Design review: an antibody Fv against the methyltransferase RsmH

The surface covered by this antibody is a helical face of the target crowded with lysines and arginines, broken by a few acidic residues and by oily patches on the neighbouring loops. The target is rRNA small subunit methyltransferase H (RsmH) from Enterobacteriaceae, an enzyme that methylates the RNA of the small ribosomal subunit; the chain shown may be only one domain of it. Every verdict on binding below rests on a computed prediction about the interface, and the structures are models too; nothing was measured.

Target sequence: MRDGPLDMRMDPTRGQSAAEWLQTAEEDDIAWVIKTFGEERFGKRIARAIVERNRIQPMTRTKELAEVIAAAMPVKDKHKHPATRTFQAVRIWVTVNWRR

Starting heavy and light chains: VH: QVQLVQSGAELKKPGASVKLSCKASGYTFRSYDISWVKQATGQGLEWIGEIDPQSDTTYYNEKFKGRATLTADKSTSTAYMELRSLRSEDSAVYFCARSDEDLFAFIWGTGTTVTVSS VL: DIQMTQSPSSLSASVGDRVTITCKASDHIDKLLAWYQQKPGQAPRLLISGASTLHTGVPSRFSGSGTGKDYTLTISSLQPEDFATYYCQQYTPDSDTFGGGTKVEIK

Here is the predicted structure of the unmutated complex.
């Protein structure tokens, strides 16, 4: 996963960035997005880790988010980075909500 | 102190449907997934699927996909499994269980016996 | 899906014996494994979670070990109440599967 701004918007001048959404959303909503759009069974563990990390120091980079997700995952997929499903989920959610 | 109390035994004919209930207590119902497991007489355990009561997100074993429907009611702390188009091989004890992402294990309900006979 | 091969399928033992039951996974499950005890007419009871963590209220004669694909449940000194069927379960992101069970009978 290449490092960059944690944004994921199609138009970065409109709506909430991924960083902004992850900083303000409720833990349960983050878990729902991860489980629903990422099909990730450990979505509650990942959401808890994201909220805790953001409470300490808000994440602004994709590498920061990837590291938090990897640390929360109890097992590694041999074919995918452990963060892949979560990044896909957040990207879908930010894209769907760009009209905000 | 976690308890999952299941509905009573069911006797059904082939082709019918059954809806089983699983009432949870002793923990925050919405915080844990509920899995369902089949155990036919003298056989092992077979996972049917699970539901997240917070989001209504469901996952199914392919063997049961299209026949099983999992639902949950947060207001009554009750999970449900409906199994349609019953066959004699569906005769089994059906368990609900609390799934725990941090424990990596189930806490089991009391079980419901379903008998399918013509 | 990951398959769990549990062995033996049954065993006979005497009170006081050391009993060992194994589960082998078809792929690495990284200690995401539980052990359950089930007596006739009852629901399974959690004994061990995370391959080696003893669940609250479970006697210390039960222990679990293993890593990768190979996992073991040990009963250090079998008691009369331990005659039951034992199951392993893998808890991975993609599925839940159970071992075939091991029936422990009195000799």
């Amino acid at each position: 996963m290449r490092d960059g701004p944690l944004d994921m918007r199609m138009d970065p001048t409109r709506g909430q960035s991924a960083a902004e959404w992850l900083q303000t959303a409720e833990e349960d909503d983050i878990a729902w997005v991860i489980k629903t759009f990422g099909e990730e069974r450990f979505g509650k563990r990942i959401a808890r880790a994201i909220v805790e990390r953001n409470r300490i120091q808000p994440m602004t980079r994709t590498k920061e988010l990837a590291e938090v997700i990897a640390a929360a995952m109890p097992v590694k997929d041999k074919h995918k980075h452990p963060a892949t499903r979560t990044f896909q989920a957040v990207r879908i959610w930010v894209t769907v909500n760009w009209r905000r | 102190q976690v308890q999952l109390v299941q509905s009573g035994a069911e006797l059904k004919k082939p082709g019918a449907s059954v809806k089983l209930s699983c009432k949870a207590s002793g923990y925050t119902f919405r915080s844990y997934d509920i899995s369902w497991v089949k155990q036919a007489t003298g056989q092992g355990l077979e996972w049917i699927g699970e539901i997240d009561p917070q989001s209504d997100t469901t996952y199914y074993n392919e063997k049961f996909k299209g026949r099983a429907t999992l639902t949950a009611d947060k207001s009554t702390s009750t999970a449900y499994m409906e199994l349609r188009s019953l066959r004699s091989e569906d005769s089994a004890v059906y368990f609900c269980a609390r799934s725990d992402e941090d424990l990596f294990a189930f806490i089991w309900g009391t079980g419901t016996t379903v008998t399918v006979s013509s | 899906d990951i398959q769990m091969t549990q062995s033996p399928s049954s065993l006979s033992a005497s009170v006081g014996d050391r009993v060992t039951i194994t589960c082998k996974a078809s792929d690495h499950i990284d200690k995401l494994l539980a052990w359950y005890q089930q007596k006739p007419g009852q629901a399974p009871r959690l004994l061990i979670s995370g391959a080696s963590t003893l669940h609250t209220g479970v006697p210390s004669r039960f222990s679990g070990s293993g890593t990768g694909k190979d996992y073991t449940l040990t009963i250090s000194s079998l008691q009369p109440e331990d005659f039951a069927t034992y199951y392993c379960q893998q808890y991975t992101p993609d599925s839940d599967t159970f071992g075939g069970g091991t029936k422990v009978e009195i000799k």

Residues are numbered sequentially along each chain. In the starting model, the heavy chain lay over the target's helices, with Asp33 and Asp52 paired to Lys35 and Lys44, Glu50 to Arg41, and Asp102 to Arg45 and Arg48. The light chain sat over the loops, around the target's Phe42, Pro74 and Val75, with Asp96 paired to Arg41. Each trial was compared with the parent sequence, meaning the best design up to that point.

1. Trial 1 made one mutation in CDR-H2, heavy S55E. The parent Ser55 was a small residue resting against the target's Trp32. With S55E logged, predicted affinity for the target worsened, and the parent sequence was kept. The model could not place Glu55 reliably. A likely reason is that a negative charge suited this spot poorly, beside an aromatic ring and with the target's Asp28 nearby.

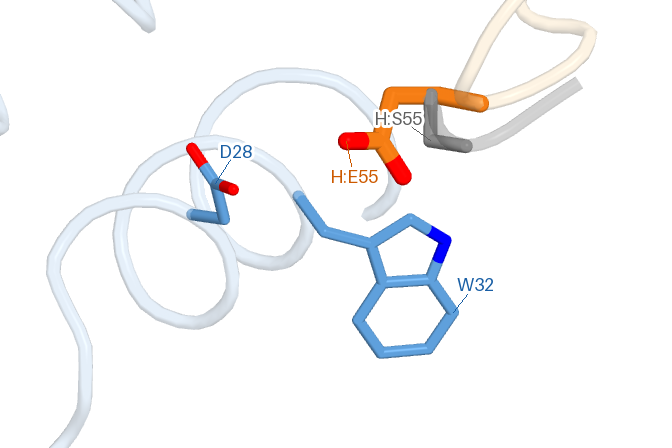
Close-up of heavy S55E, with the old side chain in gray, the new one in orange and the target's Asp28 and Trp32 in blue. Dashes in these pictures mark polar contacts in a single prediction; the discussion ignores those that don't recur across predictions.

2. Trial 2 joined heavy F104Y + light D30Y. Heavy Phe104, in CDR-H3, packed against the target's Phe42, Arg45 and Pro74; light Asp30, in CDR-L1, lay on Val75. Due to the pair, the interaction was predicted to be undermined, so neither mutation was carried forward. Neither new tyrosine settled into a reliable position. The added hydroxyl may have suited the oily pocket around Phe104 badly, but the two changes were not separated.

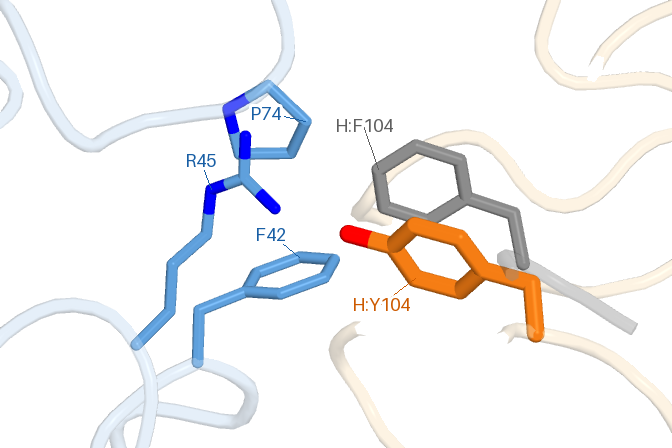
Close-up of heavy F104Y, with the target's Phe42, Arg45 and Pro74.

3. Trial 3 examined heavy E101I + light Y91W. Heavy Glu101, in CDR-H3, touched the target's Phe42, Lys44 and Arg45, and its side chain hydrogen-bonded to the backbone of the last two. Light Tyr91, in CDR-L3, lay on Phe42. Binding was predicted to be enhanced by the pair, which became part of the parent sequence. Ile101 kept contact with Arg45, including a hydrogen bond from its own backbone, while Trp91 only grazed Arg41, Phe42 and Val75. These thinner contacts do not explain the gain, nor show which mutation brought it.

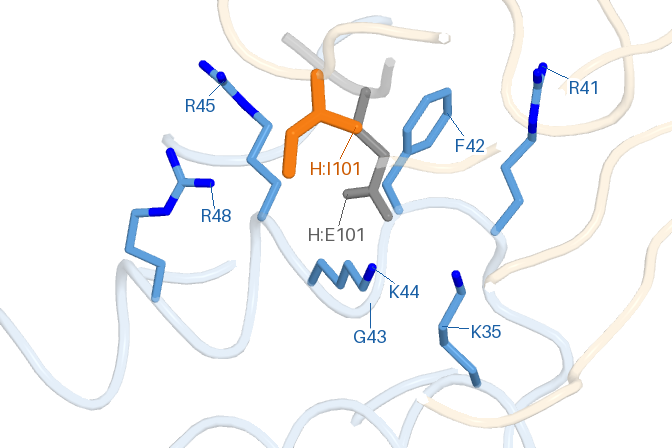
Close-up of heavy E101I, with target residues including Phe42, Lys44 and Arg45.

4. Trial 4 lengthened an acid in CDR-H3 with heavy D102E. The parent Asp102 formed salt bridges with the target's Arg45 and Arg48. Predicted affinity for the target worsened once D102E was logged, and Asp102 stayed. Glu102 still paired with both arginines and also packed on Arg48, while heavy Glu50 gained contact with Arg41. On paper nothing was lost, so the contacts leave this result unexplained.

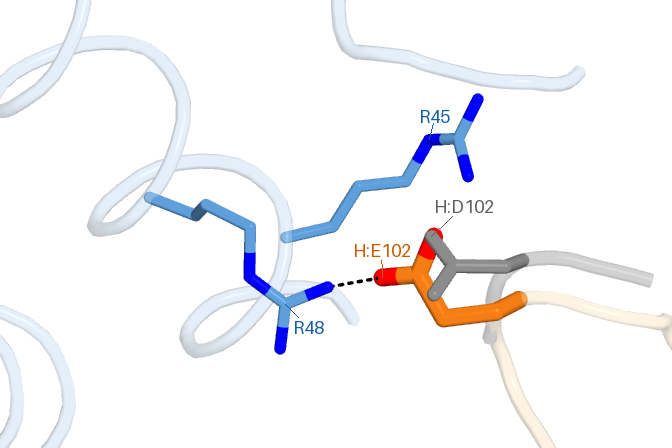
Close-up of heavy D102E, with the target's Arg45 and Arg48.

5. Trial 5 tested heavy D33N in CDR-H1, a swap of similar size that removed a charge. Asp33 had been holding the target's Lys35 and Lys44 through salt bridges. Due to D33N, the interaction was predicted to be severely undermined, and the mutation was dropped. Asn33 had no dependable placement in the model. The probable cause is the missing negative charge, since a neutral amide cannot form a salt bridge with either lysine.

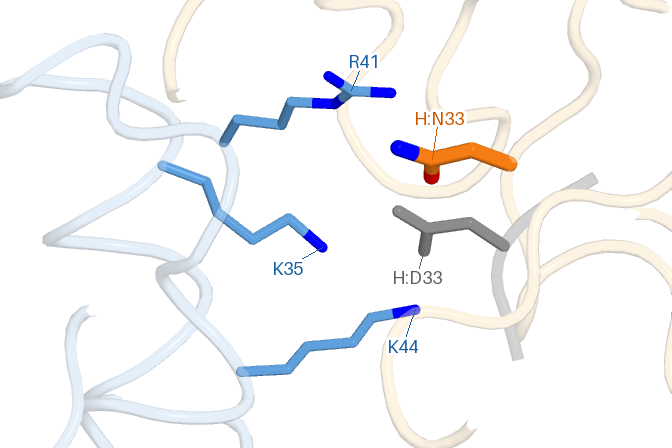
Close-up of heavy D33N, with the target's Lys35, Arg41 and Lys44.

6. Trial 6 examined heavy Q54L in CDR-H2. Gln54 touched only the target's Asp28, through packing and a hydrogen bond. Predicted binding was enhanced by the mutation, and Leu54 entered the parent sequence. The leucine spread over Asp28, Ala31, Trp32 and Lys44. Nearby, heavy Arg30 gained a salt bridge with Asp28, and heavy Tyr59 a hydrogen bond to the backbone of Glu39. An oily side chain probably suited the ground beside Ala31 and Trp32 better than a polar one.

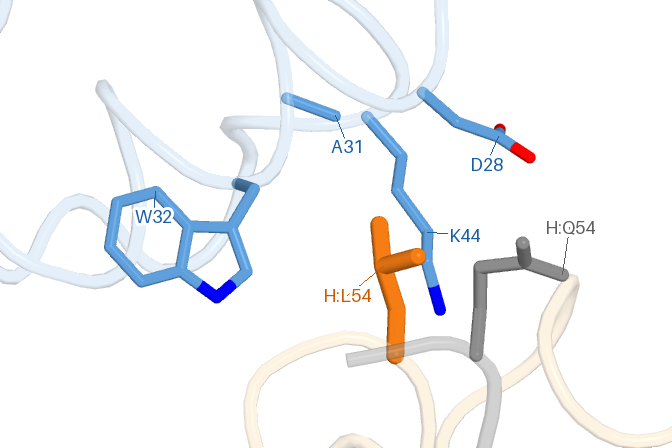
Close-up of heavy Q54L, with the target's Asp28, Ala31, Trp32 and Lys44.

7. Trial 7 changed two CDR-L3 positions, light P93N + S95H. Pro93 packed on the target's Val75, and the backbone of Ser95 hydrogen-bonded to Arg41. With both logged, predicted affinity was maintained, and the parent sequence stood. Asn93 moved onto Phe42 and its side chain bonded to the backbone of Val75, whereas His95 kept only a faint touch on Arg41. The gain at one position may have offset the loss at the other.

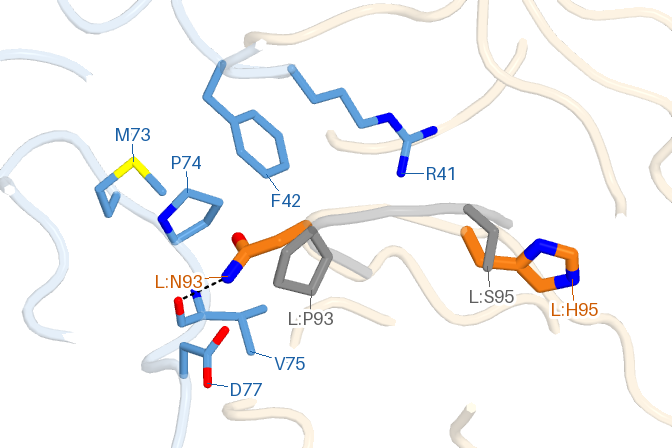
Close-up of light P93N + S95H, with target residues including Arg41, Phe42 and Val75.

8. Trial 8 exchanged one positive residue for another in CDR-H1, heavy R30K. Arg30 formed a salt bridge with the target's Asp28, and its backbone hydrogen-bonded to Lys44. Despite R30K, the interaction was predicted to be undisturbed, and Arg30 was retained. Lys30 reproduced both contacts. The shared positive charge is the likely reason the swap was tolerated.

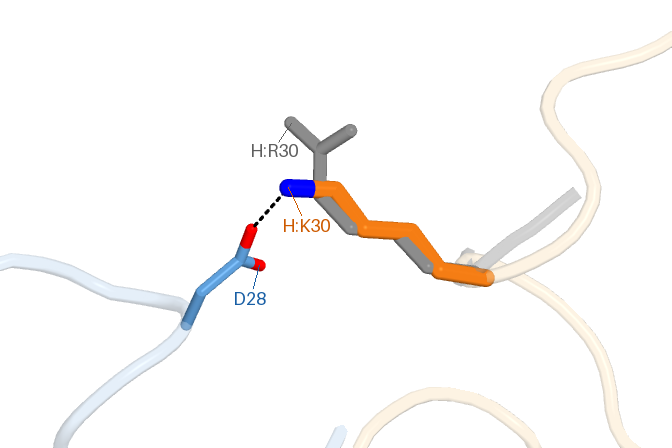
Close-up of heavy R30K, with the target's Asp28.

9. Trial 9 examined light D30V in CDR-L1. In this parent, Asp30 made only slight contact with the target's Pro74. Predicted binding was diminished by the mutation, and Asp30 remained. Val30 had no lasting contact with the target. So small a change in contacts does not account for the decline.

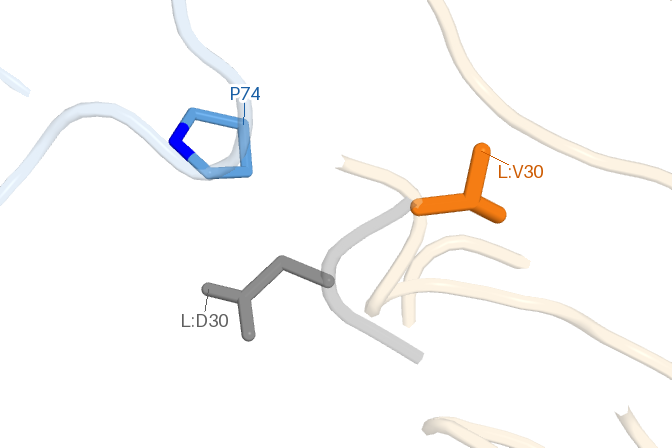
Close-up of light D30V, with the target's Pro74.

10. Trial 10 put a polar residue in CDR-L1 with light L32Q. Leu32 packed against the target's Pro74 and Val75. After L32Q was logged, predicted affinity for the target was maintained, and the parent sequence did not change. Gln32 kept Pro74 but let go of Val75. The leucine's hold on Val75 therefore seemed to matter little.

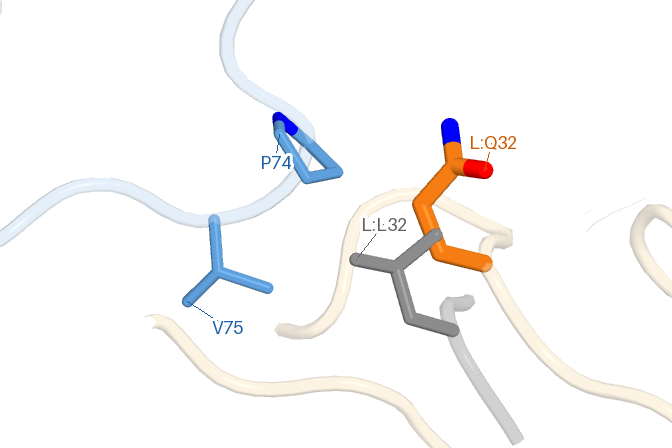
Close-up of light L32Q, with the target's Pro74 and Val75.

11. Trial 11 returned to that position with light L32A, cutting the side chain short. The parent was still Leu32, resting on the target's Pro74 and Val75. Due to L32A, the interaction was predicted to be reinforced, and Ala32 was carried forward. It scarcely reached Pro74, while heavy Ile101 shifted, gaining Phe42 and losing Lys44. The smaller residue may have let the loops settle more favorably, though the contacts alone do not prove it.

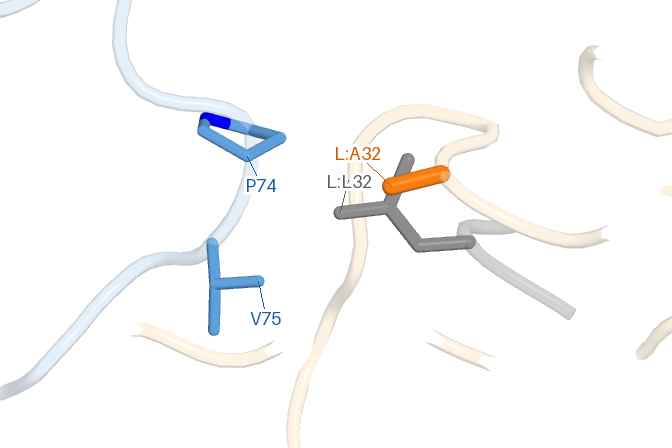
Close-up of light L32A, with the target's Pro74 and Val75.

12. Trial 12 examined two tryptophans together, heavy S55W + light D96W. Heavy Ser55 rested on the target's Trp32, and light Asp96, in CDR-L3, formed a salt bridge with Arg41. Predicted binding was diminished by the pair, and both were set aside. Trp55 covered Asp28, Ala31, Trp32, Lys35 and Lys44, and Trp96 lay on Arg41. Yet heavy Arg30 lost its salt bridge with Asp28, and heavy Asp33 its pairing with Lys44. The wider packing probably did not repay those lost charge pairs.

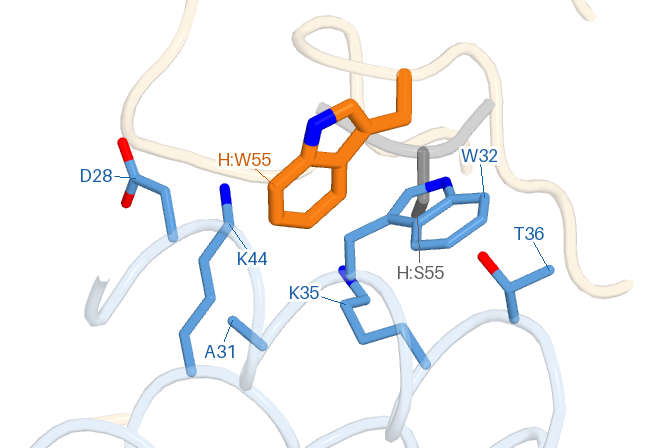
Close-up of heavy S55W, with target residues including Asp28, Trp32 and Lys44.

13. Trial 13 combined light H28V + D96K. His28, in CDR-L1, brushed the target's Val75 and Lys76; Asp96 again paired with Arg41. With the two logged, predicted affinity for the target worsened sharply, and the parent sequence was kept. Val28 made no steady contact, and Lys96 sat close to Arg41. Heavy Tyr59 also lost its hydrogen bonds to the backbone of Glu39 and Glu40. Repulsion between two positive charges is a likely contributor, though the mutations were not tested apart.

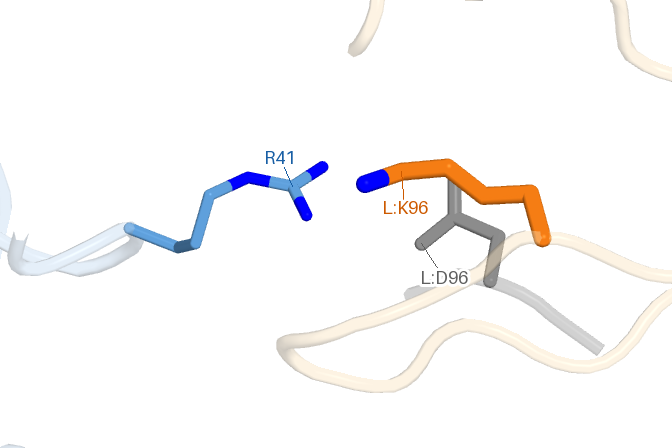
Close-up of light D96K, with the target's Arg41.

14. Trial 14 placed two acids in CDR-H3, heavy I101D + F104D. Ile101 packed on the target's Phe42 and Arg45 and bonded to Arg45 through its backbone; Phe104 lay on Arg45 and Pro74. Due to the pair, the interaction was predicted to be undermined, and neither was kept. Asp101 gained a salt bridge with Arg48 and Asp104 one with Arg45, but contact with Phe42 and Pro74 disappeared. The new charge pairs probably did not make up for the lost oily contact.

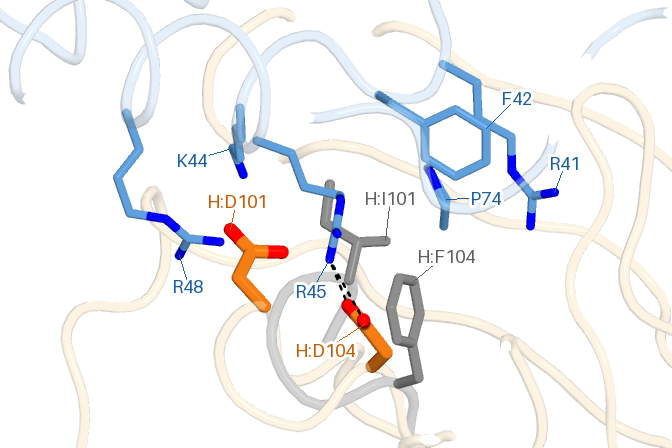
Close-up of heavy I101D + F104D, with target residues including Phe42, Arg45, Arg48 and Pro74.

15. Trial 15 examined light I29W in CDR-L1. Ile29 lightly touched the target's Pro74 and Val75. Predicted binding was unaffected by the mutation, and Ile29 stayed. Trp29 packed on Phe42, Pro74 and Val75, but light Pro93 lost Val75 and heavy Tyr59 lost a hydrogen bond to the backbone of Glu40. The gains and losses plausibly cancelled.

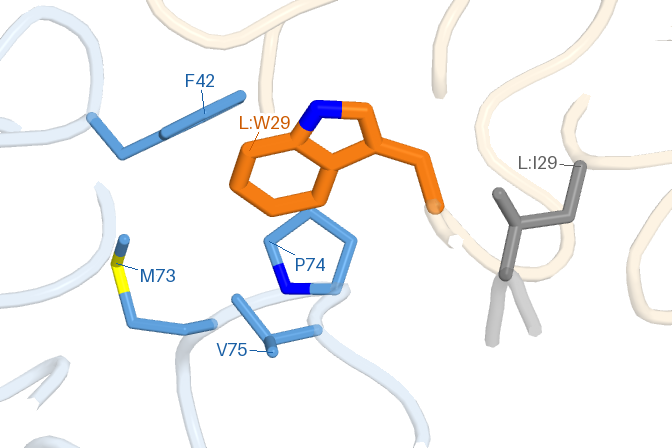
Close-up of light I29W, with target residues including Phe42, Pro74 and Val75.

16. Trial 16 paired heavy S31M + F104Q. Ser31, in CDR-H1, hydrogen-bonded to the target's Lys44 through its backbone, and Phe104 packed on Arg45 and Pro74. With both logged, predicted affinity for the target fell heavily, and the parent sequence stood. Met31 kept the backbone bond. Gln104 held Arg45 but lost Pro74, and heavy Ile101 gave up Phe42 and its bond to Arg45. Polar Gln104 was probably a poor stand-in for the phenylalanine, though Met31 cannot be cleared.

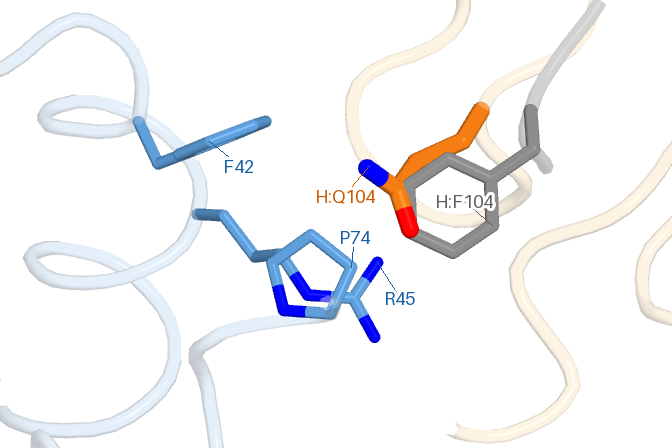
Close-up of heavy F104Q, with the target's Phe42, Arg45 and Pro74.

17. Trial 17 brought back heavy D102E, now joined with light I29R. In this parent, Asp102 paired with the target's Arg48 alone, and Ile29 skimmed Pro74 and Val75. Due to the pair, the interaction was predicted to be reinforced, and both mutations entered the parent sequence. Glu102 formed a salt bridge with Arg45 and packed on Arg48, while Arg29 lay against Val75. D102E alone had fared worse in an earlier parent, so its effect may depend on its surroundings; the share due to Arg29 is unknown.

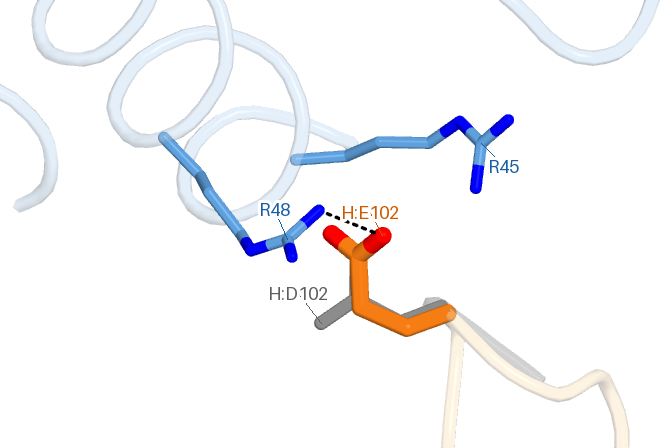
Close-up of heavy D102E, with the target's Arg45 and Arg48.

18. Trial 18 examined heavy F104H + A105M in CDR-H3. Phe104 packed on the target's Arg45 and Pro74, while Ala105 had no steady contact. Predicted binding was diminished by the pair, and the parent sequence was retained. His104 barely reached Arg45, Met105 still touched nothing lasting, and light Arg29 came away from Val75. Losing the phenylalanine's oily contact with Pro74 is the likelier cause, but the two were not separated.

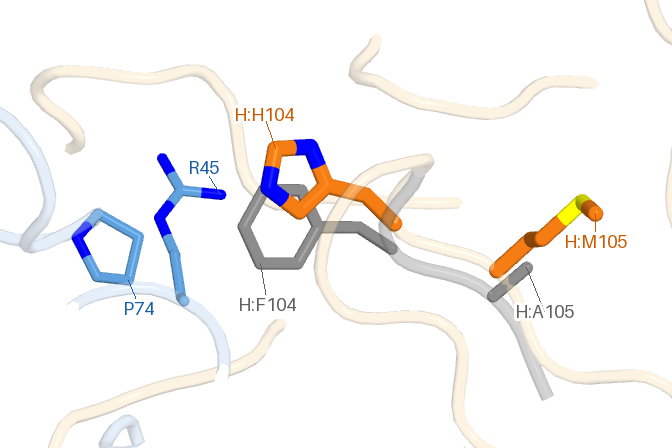
Close-up of heavy F104H + A105M, with the target's Arg45 and Pro74.

The best design overall was therefore the parent sequence set in trial 17. It carries heavy Q54L + E101I + D102E and light I29R + L32A + Y91W, and its predicted binding is far better than that of the start.

Best heavy and light chains: VH: QVQLVQSGAELKKPGASVKLSCKASGYTFRSYDISWVKQATGQGLEWIGEIDPLSDTTYYNEKFKGRATLTADKSTSTAYMELRSLRSEDSAVYFCARSDIELFAFIWGTGTTVTVSS VL: DIQMTQSPSSLSASVGDRVTITCKASDHRDKALAWYQQKPGQAPRLLISGASTLHTGVPSRFSGSGTGKDYTLTISSLQPEDFATYYCQQWTPDSDTFGGGTKVEIK

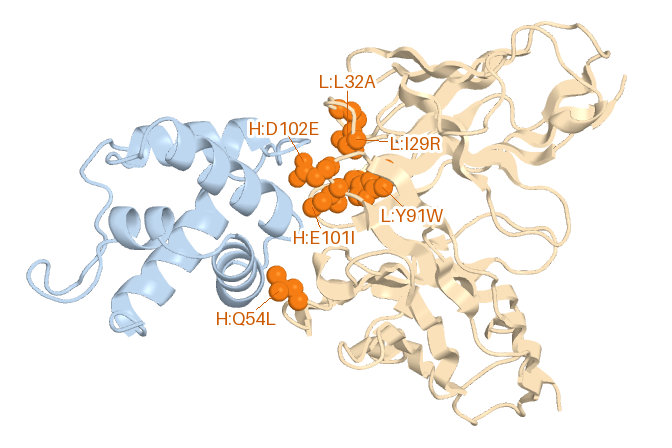
The whole complex, with the target in pale blue, the binder in pale orange and the side chains that differ from the start shown as orange spheres.

What this target wants from a binder, as far as the predictions favor anything, is negative charge set against its basic helices and oily side chains where its surface turns greasy. The clearest case is heavy position 33, where an acid facing Lys35 and Lys44 should be kept: removing only its charge was predicted to be very costly. Heavy Asp52 and Glu50 make similar pairings with the lysines and with Arg41, but were never varied. Light position 96 also appears to want an acid opposite Arg41; tryptophan and lysine both coincided with losses, each alongside another mutation.

At heavy 54, the predictions favor leucine over glutamine, against Asp28, Ala31 and Lys44. Heavy 55 is best left as a small serine beside Trp32, since glutamate did worse alone and tryptophan did worse in company. Heavy 30 should carry a positive charge for Asp28, and arginine and lysine served equally. Heavy 104 looks like a place for phenylalanine: tyrosine, aspartate, glutamine and histidine all accompanied declines, though never alone. Isoleucine at heavy 101 arrived with a gain and aspartate there with a loss, again in pairs.

On the light chain, alanine at 32 was favored over leucine, and glutamine was neutral, so more bulk there is not needed. Asp30 is safest unchanged. Arginine at 29 and glutamate at heavy 102 succeeded together, and should be treated as a pair until each is tested in the current background. The main things to avoid are positive charge near Arg41, polar replacements for heavy Phe104, and large side chains that gain contact at the expense of existing salt bridges.